Scientist: How does a nanobody grip a site that mixes acidic side chains, which favor water, with a greasy patch of tryptophan and leucines? The target is a DUF6455 domain-containing protein from Rhodobacterales, possibly just one domain of it.

Target sequence: MIGYVEAPRAWSLTRGMARVAGVNLPDAVLEGWLTRAELAEMVDRCQTCTASDACTGWLSHSGRSTVLPAFCRNKTEIEALAS

Starting nanobody: QVQLQESGGGSVQAGGSLKLSCAASGRTSRIYLWGWFRQAPGQDREFVATIRLLGRTNYADSVKGRFTISRDNAKNTGYLQMNSLKPEDTAVYYCAASEGHHDYYDDEFDYWGQGTQVTVSS

Predicted complex (target, then binder):
């Protein structure tokens, strides 16, 4: 069970940024490329992130991109999962 | 199906540096976990370092601050930079790799290299 009910906005932003890079985070966990603990850390970074307005603005204008914005604290992780 | 080949081993004076490489060949599977281990004569194989796909590292206490594990995902290659080498670092160094699988096996390595000798003279 993925327990991100406690942080639905952070989870939504984390998933949205991943999907822009073509990454399905639940599938990555199920396939063994991402542990549940690693996913929780990614969501926690979004929950404590101070750039959420920039993030939502960027997501509203983005289609698909292999290069994520520098402000994203999960950029390195998501791009590694996309590669 | 994946084969690992170490390179970069050799002899060096104490205080010196070496960089080991481990190239994965065969199937084009992505590597989740790279690891380095070492074995000195008459001793058990010892953990040195690991690096996960997302970049999280773990080091044995004996090498922290001196060794740096890294990876190049595009080249399917793992690296171990060894600085400030000491005679007690003398061992055969083995690279290891694991593909993605369930959490209870994420510490297990699927593939092992043949090993490369590192000798540090005092």
């Amino acid at each position: 069970m993925i327990g991100y009910v406690e942080a639905p906005r952070a989870w939504s932003l984390t998933r949205g940024m991943a999907r822009v890079a073509g990454v399905n985070l639940p599938d990555a966990v199920l396939e063994g490329w991402l542990t549940r603990a690693e996913l929780a850390e990614m969501v926690d970074r979004c929950q404590t992130c101070t750039a959420s307005d920039a993030c939502t603005g960027w997501l509203s204008h983005s289609g698909r991109s292999t290069v994520l914005p520098a402000f994203c604290r999960n950029k390195t992780e998501i791009e590694a999962l996309a590669s | 199906q994946v084969q690992l080949q170490e390179s970069g081993g050799g002899s060096v004076q104490a205080g010196g540096s070496l960089k080991l490489s481990c190239a994965a060949s065969g199937r084009t599977s992505r590597i989740y976990l790279w690891g380095w281990f070492r074995q000195a004569p008459g001793q058990d194989r010892e953990f040195v370092a690991t690096i996960r796909l997302l970049g999280r590292t773990n080091y044995a206490d004996s090498v922290k601050g001196r060794f740096t594990i890294s990876r190049d995902n595009a080249k399917n290659t793992g690296y171990l930079q060894m600085n400030s080498l000491k005679p007690e670092d003398t061992a055969v160094y083995y690279c290891a790799a694991s593909e993605g699988h369930h959490d209870y096996y994420d510490d297990e390595f699927d593939y092992w290299g043949q090993g490369t000798q590192v000798t540090v003279s005092s």

Colleague: It offers positive charge to the acids and hydrophobic side chains to the patch. Binder R52 and R56 pair with target E38 and E41, binder R30, Y32 and L53 gather around target W33, and binder L54 meets the leucines. Numbering is sequential along each chain, with no antibody scheme. Every structure and effect on binding here is computed rather than measured. Each design is compared with its parent, the best so far.

Scientist: In which direction does predicted binding move with R52K/R56H/D106N? Both CDR2 arginines form salt bridges, while D106 in CDR3 grazes target T35.

Colleague: Downward, and no reliable pose emerges. Lysine offers fewer hydrogen-bonding options than arginine, and histidine is mostly neutral, so weaker pairing with the glutamates is plausible, though no substitution is isolated.

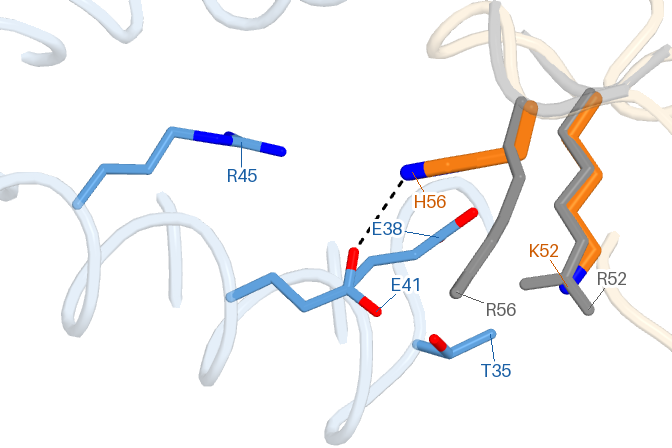
R52K and R56H near target E38 and E41, with old side chains gray, new ones orange and target residues blue. Throughout, dashed lines are the polar contacts of just the one model drawn; a bond that most other predictions lack is treated as absent in the text.

Scientist: L54 in CDR2 rests against target L34, E38, E77 and L81. Is L54A expected to bind less or more avidly than the parent?

Colleague: Less avidly, with its placement uncertain. Alanine's methyl group probably cannot reach the surfaces that leucine covers.

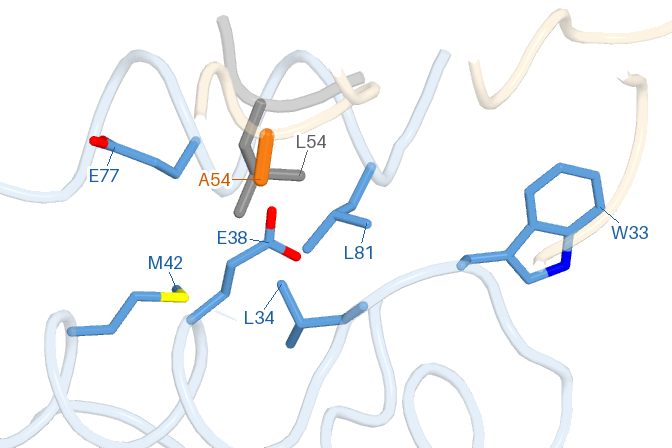
L54A beside target L34, E38, E77 and L81.

Scientist: Is L53Y/R56L/E99L a predicted improvement? L53 lies against target W33, R56 pairs with target E41, and E99 in CDR3 only brushes the tryptophan.

Colleague: No, a step backward, without a dependable pose. Leucine cannot keep the salt bridge, and tyrosine may crowd the tryptophan, but their effects cannot be separated from that of E99L.

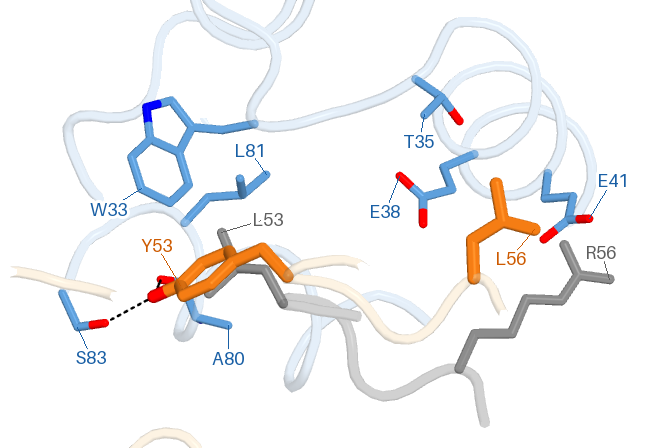
L53Y and R56L with target W33, E38 and E41.

Scientist: In I31F/G100R/D103E, I31 in CDR1 skims target W33. In CDR3, G100 skims target E31, G32 and W33, and D103 has no lasting contact. Is the prediction better, worse or a tie?

Colleague: Better, and this becomes the parent. R100 lies against target W33 and hydrogen-bonds to the backbone of target E31, while F31 and E103 remain marginal. Binder R30 gains a bond to the target's A80 backbone, and binder H101 settles against target G32, bonding backbone to backbone. Arginine can pack and donate hydrogen bonds at once, so it may contribute, but the gain belongs to the set.

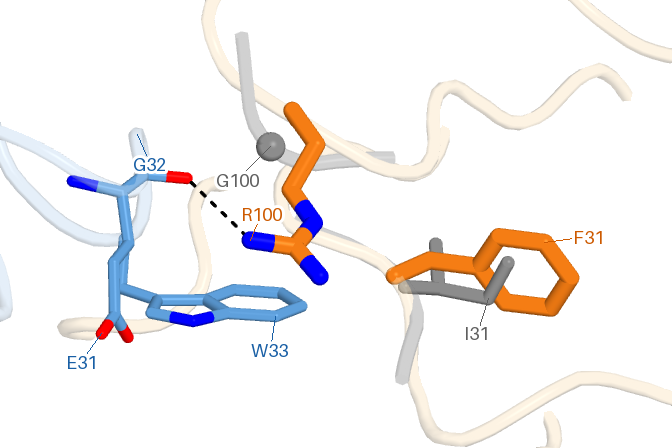
G100R and I31F around target E31, G32 and W33.

Scientist: Does modelled binding survive H101Y intact? Besides that backbone bond, H101 touches target G32 and T35.

Colleague: Yes, intact but about level, so the parent stays. Tyrosine makes the same contacts, presumably because either ring can pack here and the bond uses only the main chain.

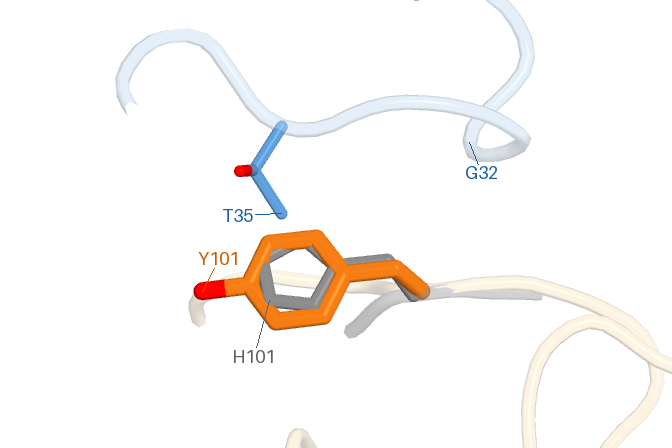
H101Y next to target G32 and T35.

Scientist: Tell me what S29K/L54Y does to predicted affinity. S29 in CDR1 hardly reaches target W33, while L54 sits against target L34, E38, E77 and L81.

Colleague: It lowers it sharply, leaving no convincing arrangement. Tyrosine may be too bulky for the leucine's niche, although the new lysine could share the blame.

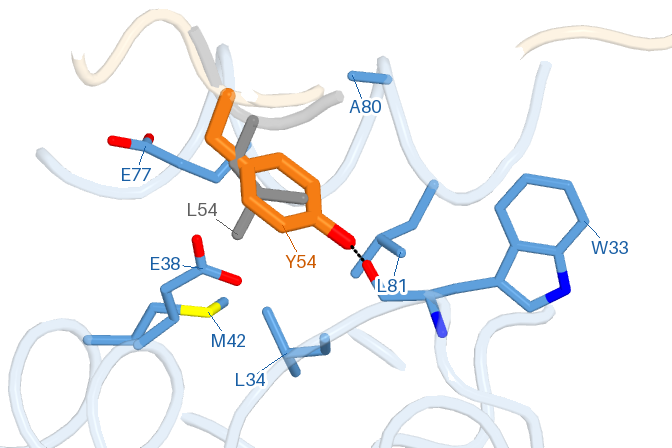
L54Y among target L34, E38, E77 and L81.

Scientist: R30K/Y32F/L54G changes that leucine and part of CDR1. R30 touches target W33 and L81 and bonds to the backbone of target A80, L81 and S83. Y32 touches target W33 and hydrogen-bonds to target E38. Which way does computed binding go?

Colleague: Steeply downward, and the contacts cannot be trusted. Each substitution removes something plausibly useful: arginine's branched hydrogen-bond donor, tyrosine's hydroxyl and leucine's entire side chain.

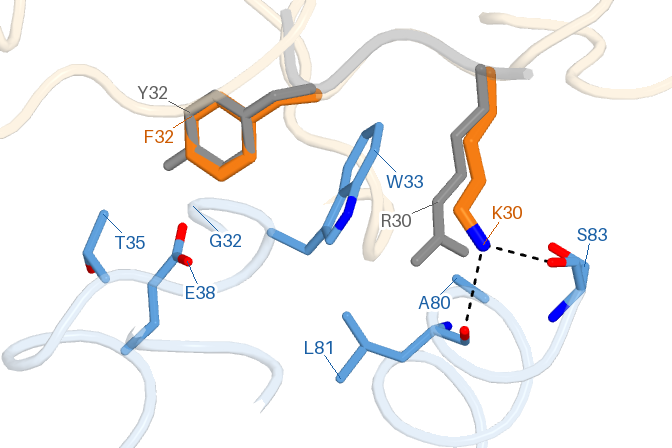
R30K and Y32F with target W33, E38, L81 and S83.

Scientist: S29T/R30V/Y32K replaces the same arginine and tyrosine at target W33, plus the serine at its fringe. Is it predicted to bind less or more avidly?

Colleague: Far less avidly, with no settled pose. Valine's side chain cannot donate hydrogen bonds and lysine has no ring, so the grip around the tryptophan probably suffers.

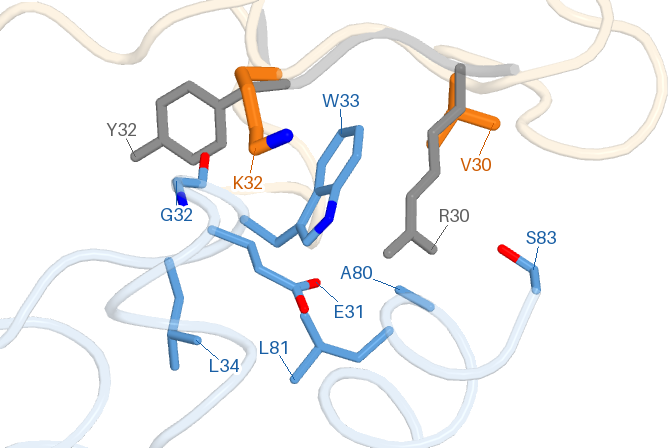
Y32K and R30V, laid onto the parent's pose, near target W33, L81 and S83.

Scientist: Would R30E/F31K/R100D be expected to improve on the parent? Both arginines touch target W33 and bond to the target's backbone, while F31 makes only glancing contact with that ring.

Colleague: No, it is a large step backward, and the binder cannot be placed reliably. Carboxylates cannot replace arginine's hydrogen-bond donors, and an acidic site may repel them.

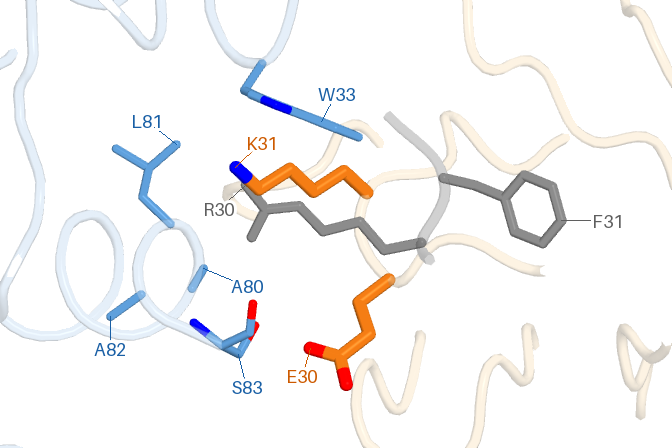
R30E and F31K, overlaid on the parent's pose, by target W33, L81 and S83.

Scientist: T28 in CDR1 has no persistent contact with the target. How would you tag the prediction for T28I: better, worse or tie?

Colleague: Better, so it is carried forward. I28 makes no stable contact either, though binder Y32 now packs against target E38. An indirect effect on the loop is possible, but the contacts do not really explain the gain.

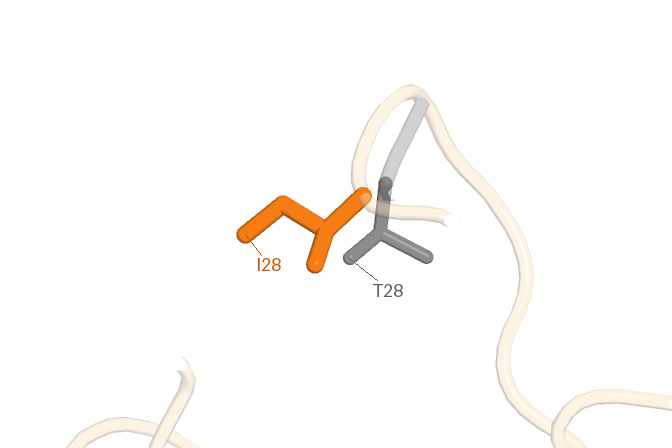
T28I, with no target residue close enough to draw.

Scientist: Does predicted binding survive S98Q/H101Y? S98 in CDR3 makes no regular contact, and H101 touches target G32 and T35.

Colleague: Yes, and it improves, giving a new parent. Y101 keeps the histidine's contacts and backbone bond, Q98 gains none, and binder Y32 loses its packing against target E38. Since H101Y alone ties on an earlier parent, S98Q or the combination may matter, for reasons the contacts do not reveal.

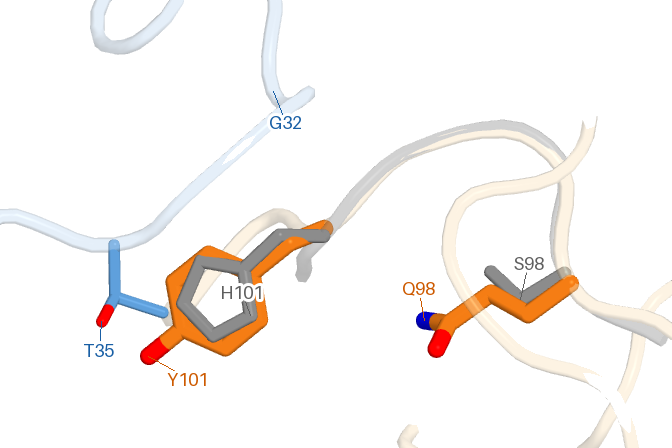
H101Y and S98Q with target G32 and T35.

Scientist: Y32 still leans on target W33 and hydrogen-bonds to target E38. What does Y32L do to computed affinity?

Colleague: It lowers it greatly, and no clear pose remains. This substitution isolates the position and suggests that hydrophobicity is not enough. The flat ring, the hydroxyl or both seem necessary.

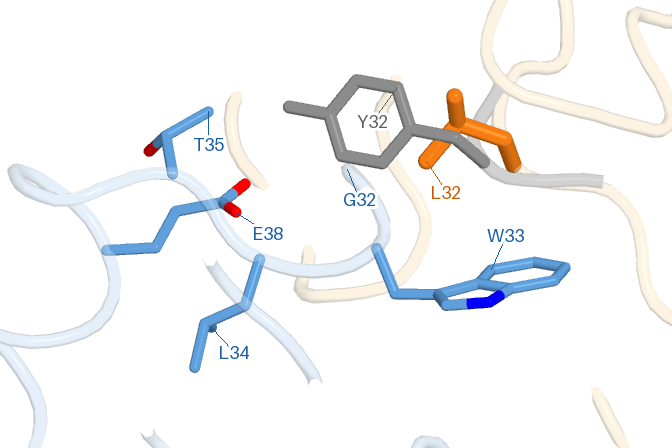
Y32L near target W33 and E38.

Scientist: In this parent, S29 has no sustained target contact. Which way does S29D move predicted binding?

Colleague: Neither way appreciably, so serine stays. Aspartate also remains unengaged, which may be why the acidic target tolerates its charge.

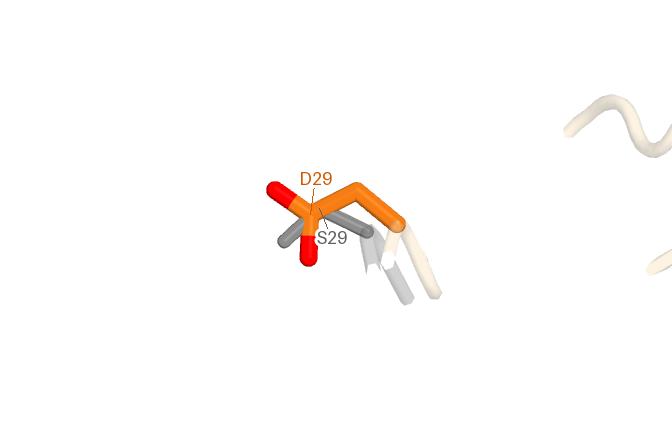
S29D, with no target residue near enough to show.

Scientist: L53 now touches target W33 and A80, and L54 touches target L34, E77 and L81. Is L53I/L54V modelled to bind less or more avidly?

Colleague: Less avidly. I53 keeps target W33 but loses A80, while V54 trades target L34 for E38. Both side chains branch closer to the backbone, and valine is shorter, so shape and reach probably matter even among similar residues.

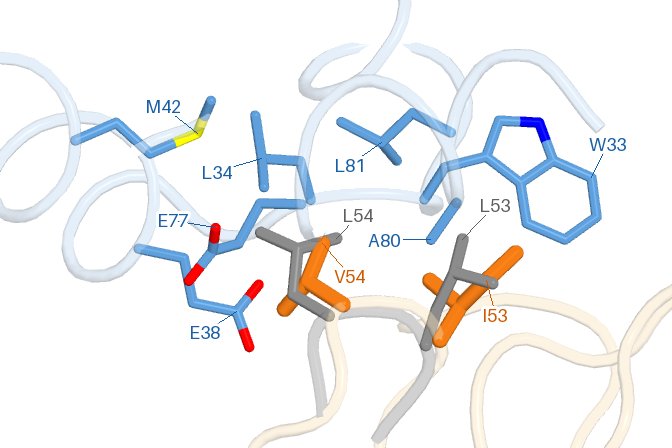
L53I and L54V against target W33, L34, E38, A80 and L81.

Scientist: L53V/L54F/Y101V alters those same leucines and the tyrosine lying on target G32 and T35. Is it a predicted improvement?

Colleague: No, a major step backward, with no trustworthy contacts to read. Phenylalanine may overfill the space while the valines cover too little, but no single cause can be assigned.

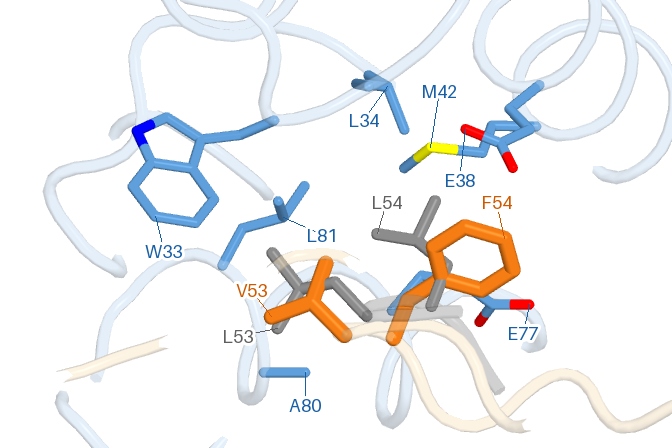
L54F and L53V beside target W33, L34, E77 and L81.

Scientist: Y32E replaces the tyrosine linking target W33 and E38. Better, worse or a tie in the predictions?

Colleague: Far worse, without a well-defined pose. As with leucine, the ring and hydroxyl are gone, and glutamate may additionally be repelled by target E38.

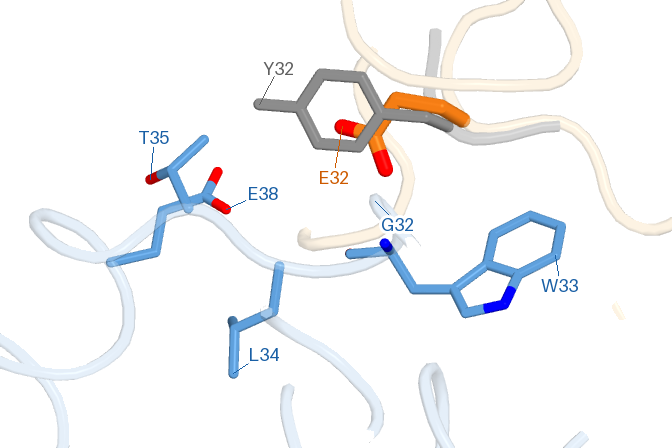
Y32E with target W33 and E38 nearby.

Scientist: Does computed binding survive R30S/L54Y/Y101R intact? R30 touches target W33 and bonds to the backbone of target L81 and S83, L54 meets target L34, E77 and L81, and Y101 lies on target G32 and T35.

Colleague: No, it weakens severely, and the placement is unresolved. That fits the losses whenever L54 is replaced, though either accompanying substitution could contribute.

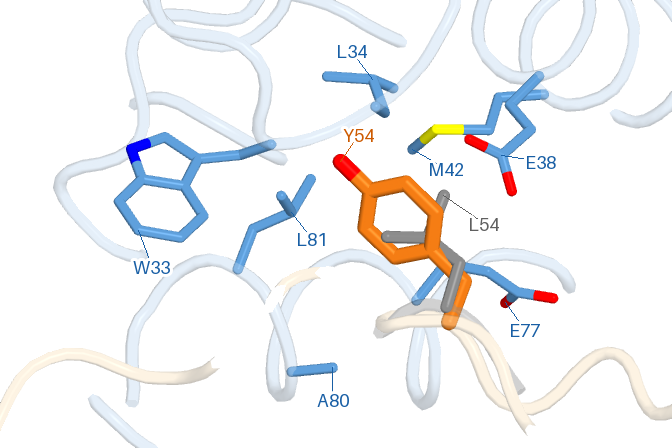
L54Y, superimposed on the parent's pose, among target L34, E77 and L81.

Scientist: What does R30S alone do to predicted affinity, given the arginine's contacts with target W33, L81 and S83?

Colleague: It lowers it greatly. Serine only grazes target W33, and the backbone bonds disappear. It is probably too short to lie along the ring and reach the end of the target chain.

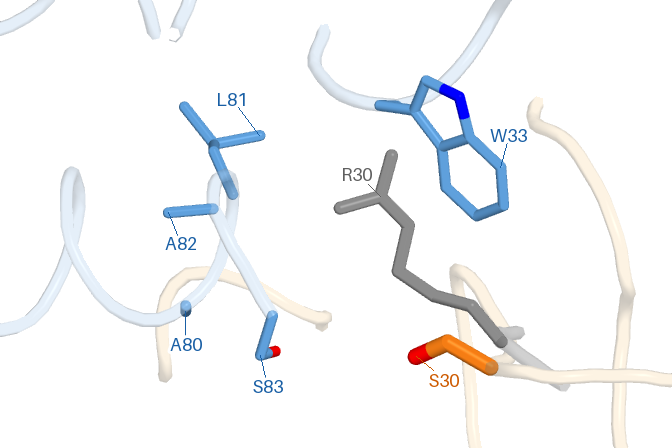
R30S near target W33, L81 and S83.

Scientist: Which design comes out best overall?

Colleague: The one carrying T28I/I31F/S98Q/G100R/H101Y/D103E. It is predicted to bind far better than the start, with moderate confidence in its interface.

Final sequence: QVQLQESGGGSVQAGGSLKLSCAASGRISRFYLWGWFRQAPGQDREFVATIRLLGRTNYADSVKGRFTISRDNAKNTGYLQMNSLKPEDTAVYYCAAQERYHEYYDDEFDYWGQGTQVTVSS

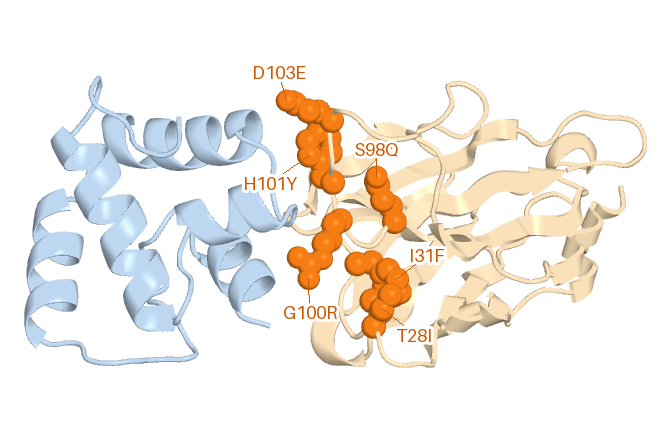
The final complex, with the target pale blue, the binder pale orange and side chains that differ from the start as orange spheres.

Scientist: So what does this target want from a binder?

Colleague: The predictions favor surrounding target W33 with side chains that both pack and hydrogen-bond. The clearest cases are binder R30, which reaches the target's backbone, and Y32, which reaches target E38. Binder R100 fits that pattern, though it is never tested alone. At binder position 101, histidine and tyrosine both support the backbone bond to target G32.

In CDR2, they favor leucine at 54 against the target's leucines. Evidence from combined substitutions also supports keeping L53, and keeping R52 and R56 opposite target E38 and E41. Binder positions 28 and 98 suggest that residues without direct contacts can help too.

They disfavor shrinking R30 or L54 and replacing Y32 with an aliphatic or charged residue. Less directly, they argue against aromatic bulk at binder position 54, acids at 30 and 100, and weakening the CDR2 salt bridges.